An isoleucine in a loop of the target, flanked by a second isoleucine and a short strand, marked the site studied here, and nearby helices made up much of the remaining surface. The target was a putative pre-16S rRNA nuclease from Bacillota, possibly a single domain of it, and the binder was a nanobody. All structures were predicted, and every effect described came from a computed rating of the interface, not from measurement.

Target sequence: MQRKMGIDYGDKRIGIALTDALCIISSPYEVYQNKGIDDAISHIASLVKEYNVCEIAMGLPVNMDGTEGERAILHREIGEKIAIQTGVKVFYIDERLTSAEAEEILISSGVRREKRKELIDKISAQIILQTHIESKRGL

Starting nanobody: EVQLVESGGGLVQAGESLRLSCAASGSTSGIVFMGWYRQPPGKQREGVAAIFSRGRTSYAESVKGRFAISKANAKNTVYLQMNSLRPEDTAVYYCKVQQLLINYWGQGTQVTVSS

Predicted starting complex, target first:
């Protein structure tokens, strides 16, 4: 049985989530300190091998009007490099809804604003991955 | 802090039904999901069904069409309706609640399906 991975890529921190062995429930796994694109891709590739990852869901920071700006283009480029290095298909998940869901959870929890940043990276990666899993239910 | 109370397990014959429940109490804000895992004899714990914060559900392929997860109106109790049970559904079933980054597990309830 293989796992799926979710990635919330950020300039300073990368949120990573993994599924269970049946690929149905996402869980937060790691926040990795981003030391540069090449280092991040190497780290992700090592996790892909370690956990036998078969698919990757990567967040795509689309503009609020639905267009793709410079950050979305960069994330697609990073995702393509990951796909080339790992041989694993990368799917891109619109972050507008997943970020809103993560924020709702954190606001409802009463966690202080300064502590939300530490939590949101992992929860966002988890929600990105869960959104991907649900989008494939009809296949 | 979240406390979980599981109920509804037991011994049944193949083709019968069971309904598991898991009541969450304490501080229940910030829940990411509530769900069920199972551990068959001699195997690793595996996900069965989950319901996420906006009501999305996910099911293991082996239980789709037979099992249904739902939440009570109070949002603090999750149910797993298990229909058309098979011997391979025999396992200890665990409720799991994720609050922010913290996972809470039930003590487990045995489900045994005899042929």
């Amino acid at each position: 049985m293989q796992r799926k991975m979710g990635i919330d890529y950020g300039d300073k921190r990368i949120g990573i989530a993994l599924t269970d062995a049946l690929c149905i429930i996402s869980s937060p796994y790691e926040v990795y300190q981003n030391k540069g694109i090449d280092d991040a891709i190497s780290h992700i590739a090592s996790l892909v091998k370690e956990y036998n990852v078969c698919e990757i869901a990567m967040g795509l920071p689309v503009n609020m009007d639905g267009t793709e700006g410079e950050r979305a283009i960069l994330h697609r480029e990073i995702g393509e490099k990951i796909a080339i290095q790992t041989g694993v298909k990368v799917f891109y998940i619109d972050e507008r809804l997943t970020s809103a869901e993560a924020e709702e959870i954190l606001i409802s929890s009463g966690v202080r604003r300064e502590k939300r940043k530490e939590l949101i990276d992992k929860i966002s990666a988890q929600i990105i991955l869960q959104t991907h899993i649900e989008s494939k239910r009809g296949l | 802090e979240v406390q979980l109370v599981e109920s509804g397990g037991g011994l049944v014959q193949a083709g019968e039904s069971l309904r598991l429940s898991c009541a969450a109490s304490g501080s229940t804000s910030g829940i990411v999901f509530m769900g069920w895992y199972r551990q068959p004899p001699g195997k690793q714990r595996e996900g069965v069904a989950a319901i996420f914060s906006r009501g999305r559900t996910s099911y293991a392929e082996s239980v789709k069409g037979r099992f249904a997860i739902s939440k009570a109106n109070a949002k603090n109790t999750v149910y797993l309706q298990m229909n058309s049970l098979r011997p391979e559904d025999t396992a200890v079933y665990y409720c799991k609640v994720q609050q922010l980054l913290i996972n809470y597990w039930g003590q487990g309830t045995q489900v045994t399906v005899s042929s």

Numbering is sequential along each chain rather than by an antibody scheme, and all replacements were in the binder. At the start, binder F33, Y37 and A50 gathered around that loop isoleucine, target I25. In CDR2, R54 and R56 formed salt bridges with target E104 and E101, while in CDR3, L101 lay against target P28, L119, K122 and I123. This sequence was the first working design, against which mutants were compared until one displaced it.

The first mutant carried F to Y at position 52 and T to S at position 57, and its predicted effect was strongly negative. F52 had rested on target Q130. The tyrosine kept that contact and hydrogen-bonded to target S26 and Q130, while S57 bonded through its backbone to target E134. These added bonds did not explain the decline.

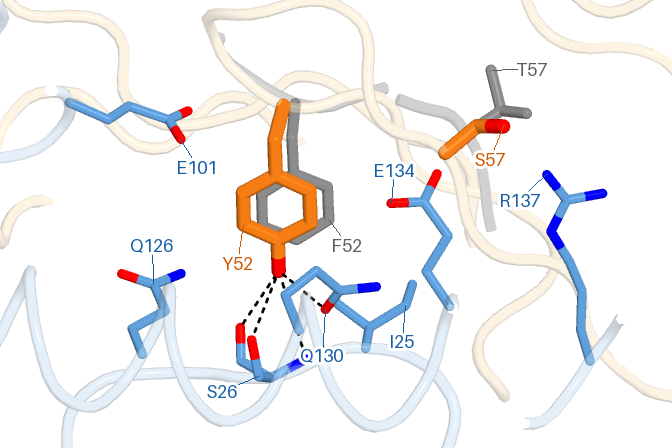
F to Y at position 52 and T to S at position 57 near target S26, Q130 and E134, with old side chains gray, new ones orange and target residues blue. The close-ups each come from a single predicted structure, whose polar contacts are dashed; the text goes by what most predictions agree on, which may be fewer bonds.

Replacing G to I at position 30, I to L at position 31 and F to W at position 33 was strongly disfavored by the calculation. No reliable complex emerged. G30 had grazed target I105, S108 and S109, I31 had grazed I105, and F33 had covered I25, so added bulk may have crowded CDR1.

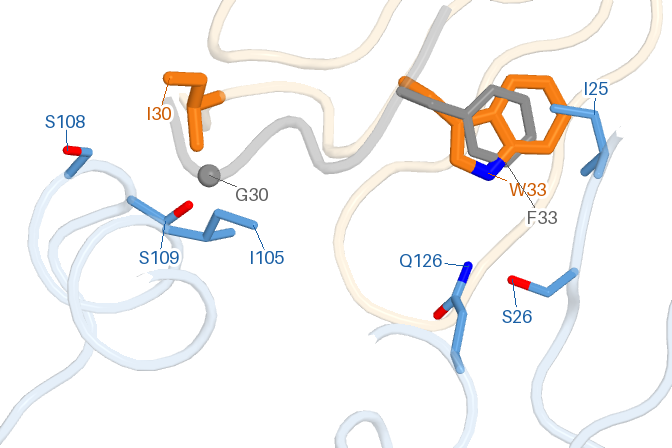
G to I at position 30 and F to W at position 33 near target I25, I105 and S109.

With G to L at position 30, S to N at position 53 and S to A at position 58, predicted affinity was far lower. The binder's placement became uncertain. The serines had hydrogen-bonded to target E101 and the I24 backbone, respectively, and alanine cannot make such a side-chain bond.

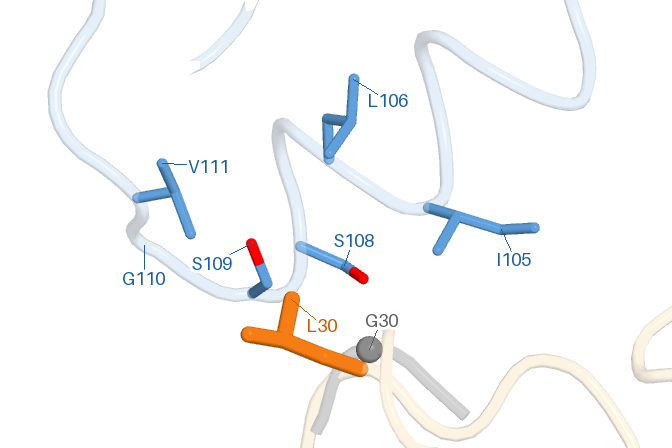
G to L at position 30, overlaid on the earlier pose, near target I105, S108 and S109.

The combination of G to A at position 30, F to Y at position 52 and L to R at position 100 was predicted to be severely damaging. Arginine brought charge where L100 had lain against target S109, but without a dependable model the cause remained open.

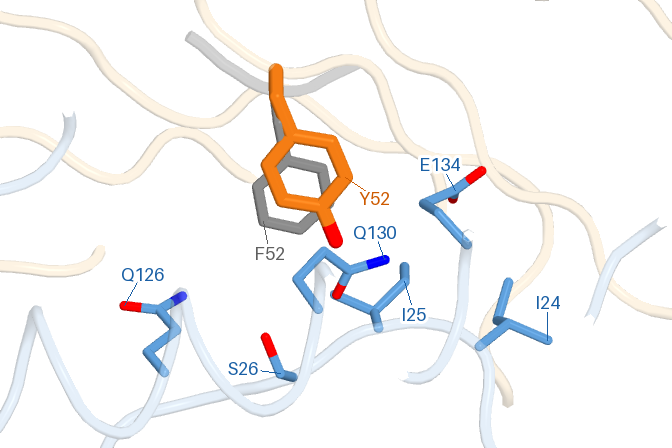
F to Y at position 52, overlaid on the earlier pose, near target S26, Q126 and Q130.

A mutant with I to V at position 31, A to S at position 50 and Y to R at position 59 was computed to be highly unfavorable. Contacts changed little: V31 still brushed target I105, and R59 brushed I24. S50 put a hydroxyl against the nonpolar target I25, and R59 added positive charge where tyrosine had grazed target R137; either may have been costly.

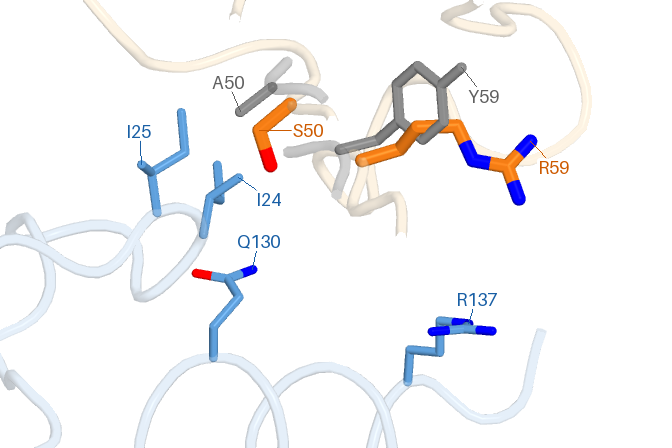
A to S at position 50 and Y to R at position 59 near target I24, I25 and R137.

For F to D at position 52, Y to L at position 59 and L to E at position 101, the predicted effect was negative. E101 of the binder formed a salt bridge with target K122 but gave up leucine's packing on P28 and I123. D52 sat near the target's acidic E101 and E134, and binder F33 left I25. Repulsion and lost packing probably outweighed the salt bridge and a new backbone bond from L59 to target R137.

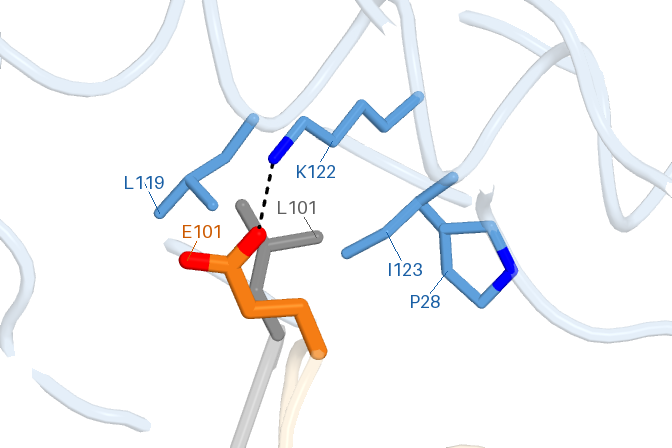
L to E at position 101 near target P28, L119, K122 and I123.

Predicted affinity fell sharply with F to L at position 33, S to Q at position 58 and L to R at position 101. No trustworthy pose was obtained. The mutant removed the ring over target I25, changed the serine bonded to I24 and put positive charge in a largely nonpolar patch beside K122, all plausible liabilities.

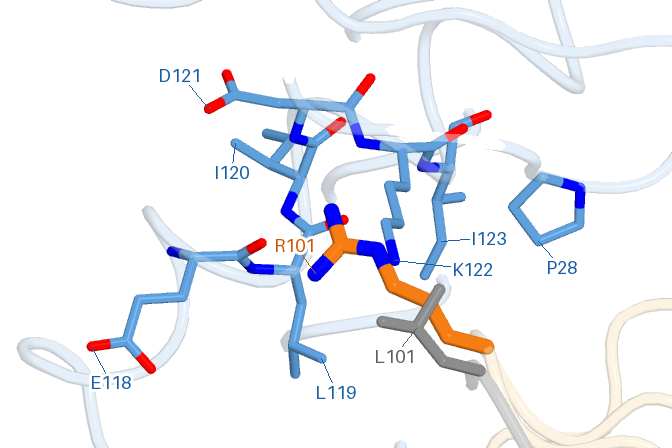
L to R at position 101, overlaid on the earlier pose, near target P28, L119 and K122.

The calculation heavily disfavored the set of S to T at position 53, R to Y at position 56 and L to T at position 100. The complex was poorly defined. S53 and R56 had both engaged target E101, and tyrosine could not reproduce the salt bridge.

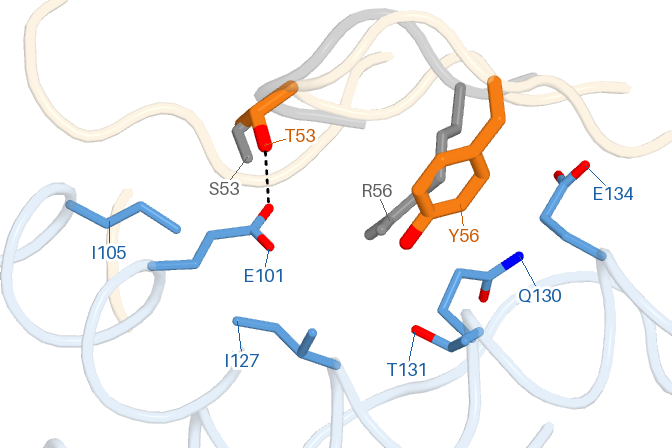
S to T at position 53 and R to Y at position 56 near target E101, I105 and E134.

Alone, F to Y at position 52 was predicted to be very damaging. Adding a hydroxyl to the ring beside target Q130 was enough to leave the binding mode unresolved. Tyrosine evidently suited this background poorly, though no contact showed why.

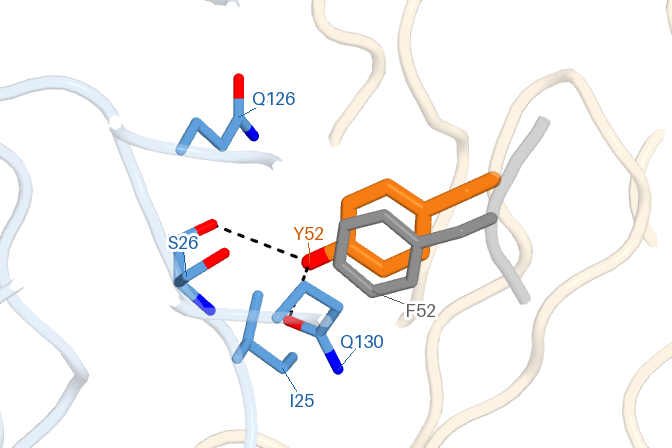
F to Y at position 52 near target I25, S26, Q126 and Q130.

Pairing R to T at position 56 with Q to L at position 98 had a large negative predicted effect. The pose was again uncertain. The replacements removed the groups that formed a salt bridge with target E101 and a hydrogen bond to Q126, and either loss could have mattered.

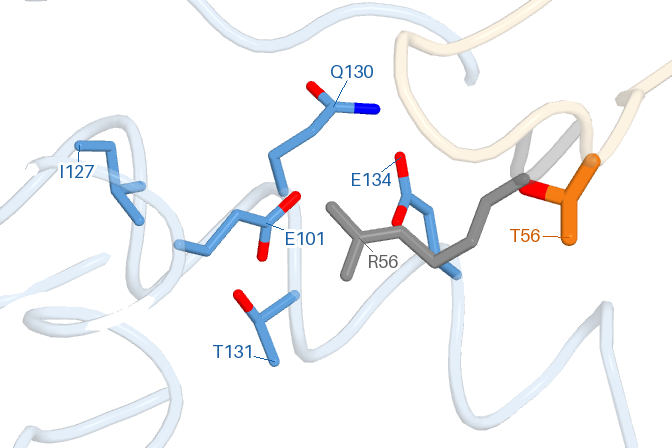
R to T at position 56 near target E101, Q130 and E134.

The mutant with G to N at position 30, F to Y at position 52 and S to I at position 58 was favored by the calculation and became the working design. N30 hydrogen-bonded to the backbone of target S109 and G110 and packed against V111, where glycine had made only glancing contact with the site. Y52 now lay on target I105, while I58 took over Q130. Binder S53 exchanged its bond to target E101 for one to the I105 backbone, and Y37 reached target D20 and S27. The binder appeared to have reseated, which may explain why a tyrosine disfavored on its own was accommodated here.

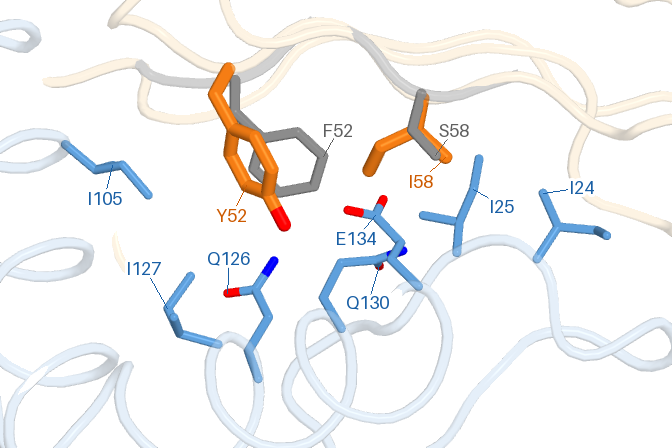
F to Y at position 52 and S to I at position 58, with the old binder overlaid on the new pose, near target I105, I127 and Q130.

V to L at position 32 was predicted to be tolerated, with no appreciable change. The longer side chain reached beyond target I105 to L106 and I123, but the extra packing brought no computed benefit, and valine was retained.

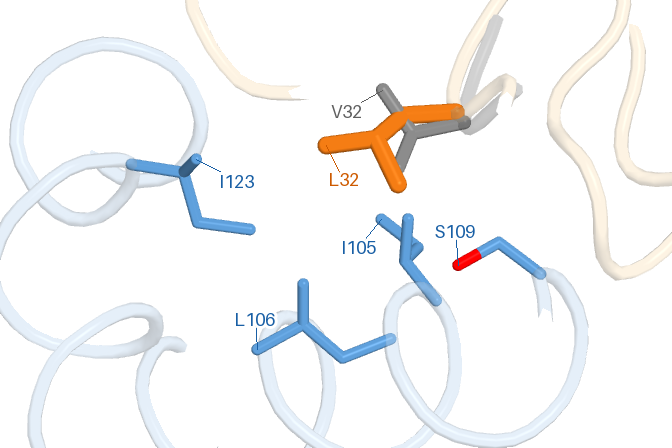
V to L at position 32 near target I105, L106 and I123.

Together, I to L at position 31 and N to H at position 103 were computed to be strongly unfavorable. L31 only skimmed target S109, as isoleucine had, and H103 pressed more closely on P28. However, binder Y37 lost target D20 and S27, and L101 lost I123, suggesting a disturbance of neighboring contacts.

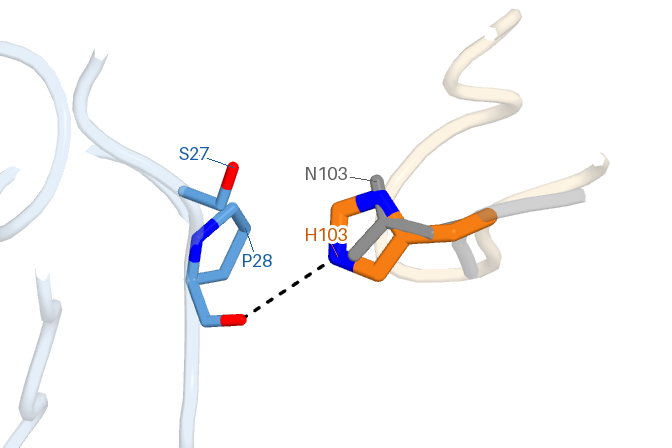
N to H at position 103 near target S27 and P28.

With R to S at position 54, predicted affinity was higher, and the replacement was carried forward. Arginine had formed salt bridges with target E101 and E104. Serine gave these up but lay against E104 and I105 and kept the backbone bond to S108. Binder S53 gained its own backbone bond to S108, and R56 packed on target E101, so the smaller residue may have let CDR2 settle closer to the helix.

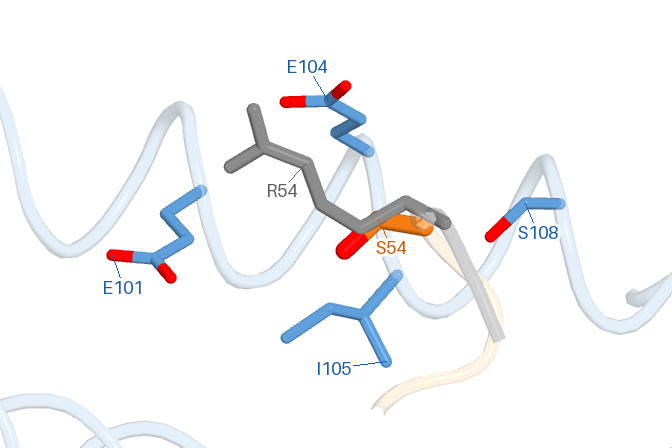
R to S at position 54 near target E101, E104, I105 and S108.

The predicted effect of Y to W at position 59 was neutral, and the working design was unchanged. Both residues bonded to target R137 through their backbone, an interaction that needs no particular side chain.

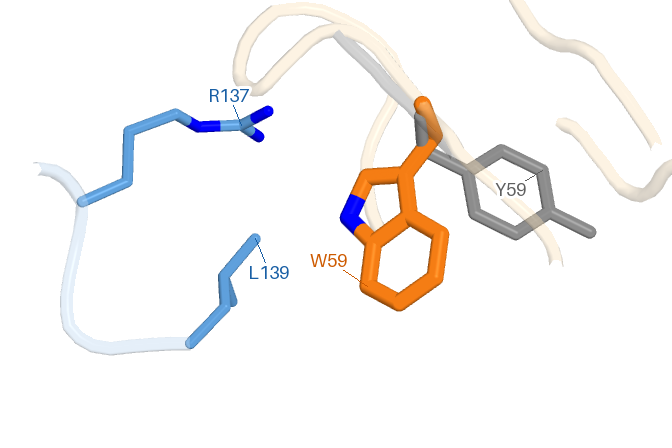
Y to W at position 59 near target R137 and L139.

Combining Q to E at position 98 with L to Y at position 101 was predicted to be advantageous, and both entered the working design. E98 preserved the packing on target P28 and the hydrogen bond to Q126. Y101 kept P28 and K122 and exchanged I123 for V31, while binder N103 gained a bond to the P28 backbone and N30 lost its bond to G110. A broad ring plausibly suited this patch of proline, valine and lysine, but the replacements were not tested separately.

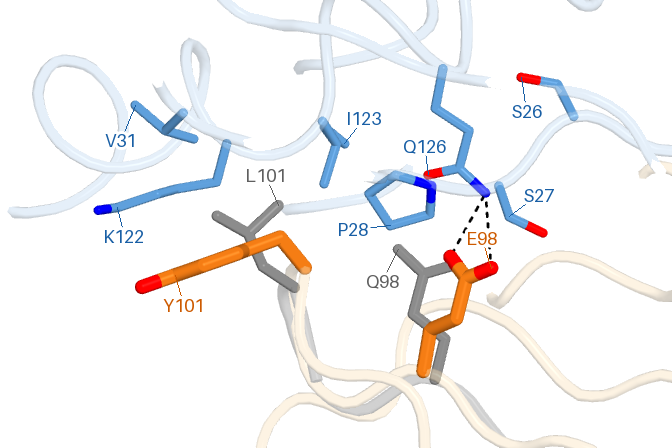
Q to E at position 98 and L to Y at position 101 near target P28, V31, K122 and Q126.

Reverting N to G at position 30 lowered predicted affinity. Glycine kept the backbone-to-backbone bond with target S109 but lost the side-chain bond and the packing on V111. Binder S53 and S54 also lost their bonds to S108, suggesting that asparagine helped hold both loops at the helix end.

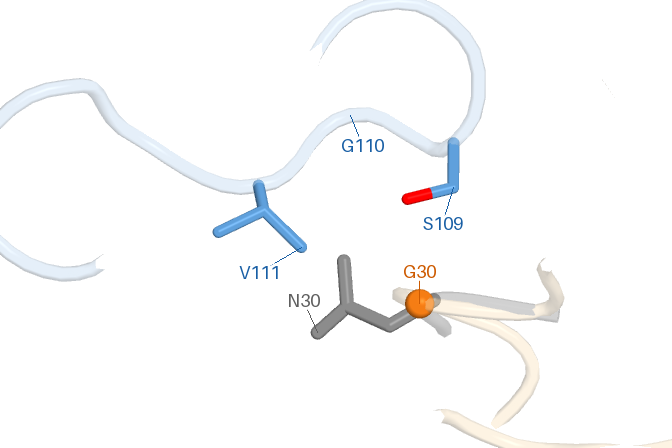
N to G at position 30 near target S109, G110 and V111.

I to K at position 31 together with Y to M at position 101 was computed to be unfavorable. K31 remained marginal to target S109, while M101 kept tyrosine's partners and added target E30. The contacts offered no clear explanation, and neither replacement was kept.

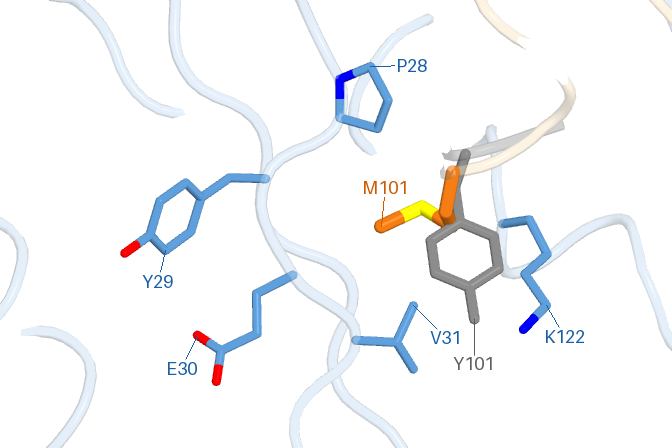
Y to M at position 101 near target P28, E30, V31 and K122.

The best design overall carried N30, Y52, S54, I58, E98 and Y101. Its interface was modelled with confidence, and its predicted affinity was far higher than that of the start.

Final nanobody: EVQLVESGGGLVQAGESLRLSCAASGSTSNIVFMGWYRQPPGKQREGVAAIYSSGRTIYAESVKGRFAISKANAKNTVYLQMNSLRPEDTAVYYCKVEQLYINYWGQGTQVTVSS

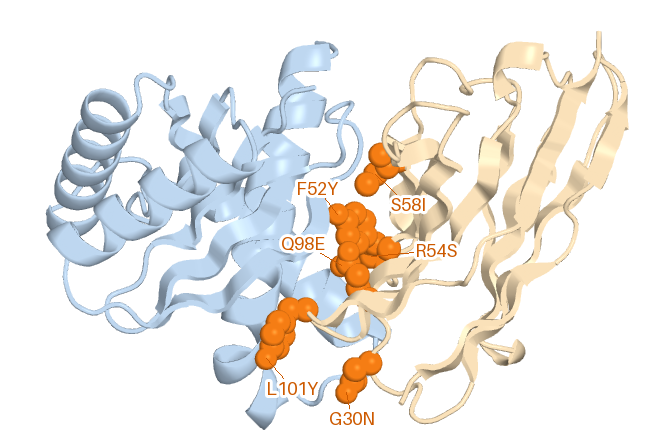
The final complex, with the target pale blue, the binder pale orange and side chains differing from the start as orange spheres.

The predictions favored a binder that covered the target's nonpolar residues and hydrogen-bonded to the helix end around S108 and S109. Single replacements gave the firmest support, favoring asparagine over glycine at position 30 and a small serine over arginine at position 54, beside the hydrogen-bonding S53. The favored interface also placed aromatic F33 and Y37 on target I25, V32 and Y52 on I105, nonpolar I58 on Q130, and Y101 across P28, V31 and K122. R56 paired with target E101, and a polar residue at position 98 bonded to Q126. Tyrosine at position 52 was favored only in company with N30 and I58.

Combined mutants, which could not fix the blame on one replacement, suggested avoiding an acid at position 52, charge at position 101, bulky aliphatic residues at position 30, and replacement of I31, F33 or R56. Larger side chains at positions 32 and 59 brought no predicted gain, and extra hydrogen bonds or salt bridges did not in themselves raise predicted affinity.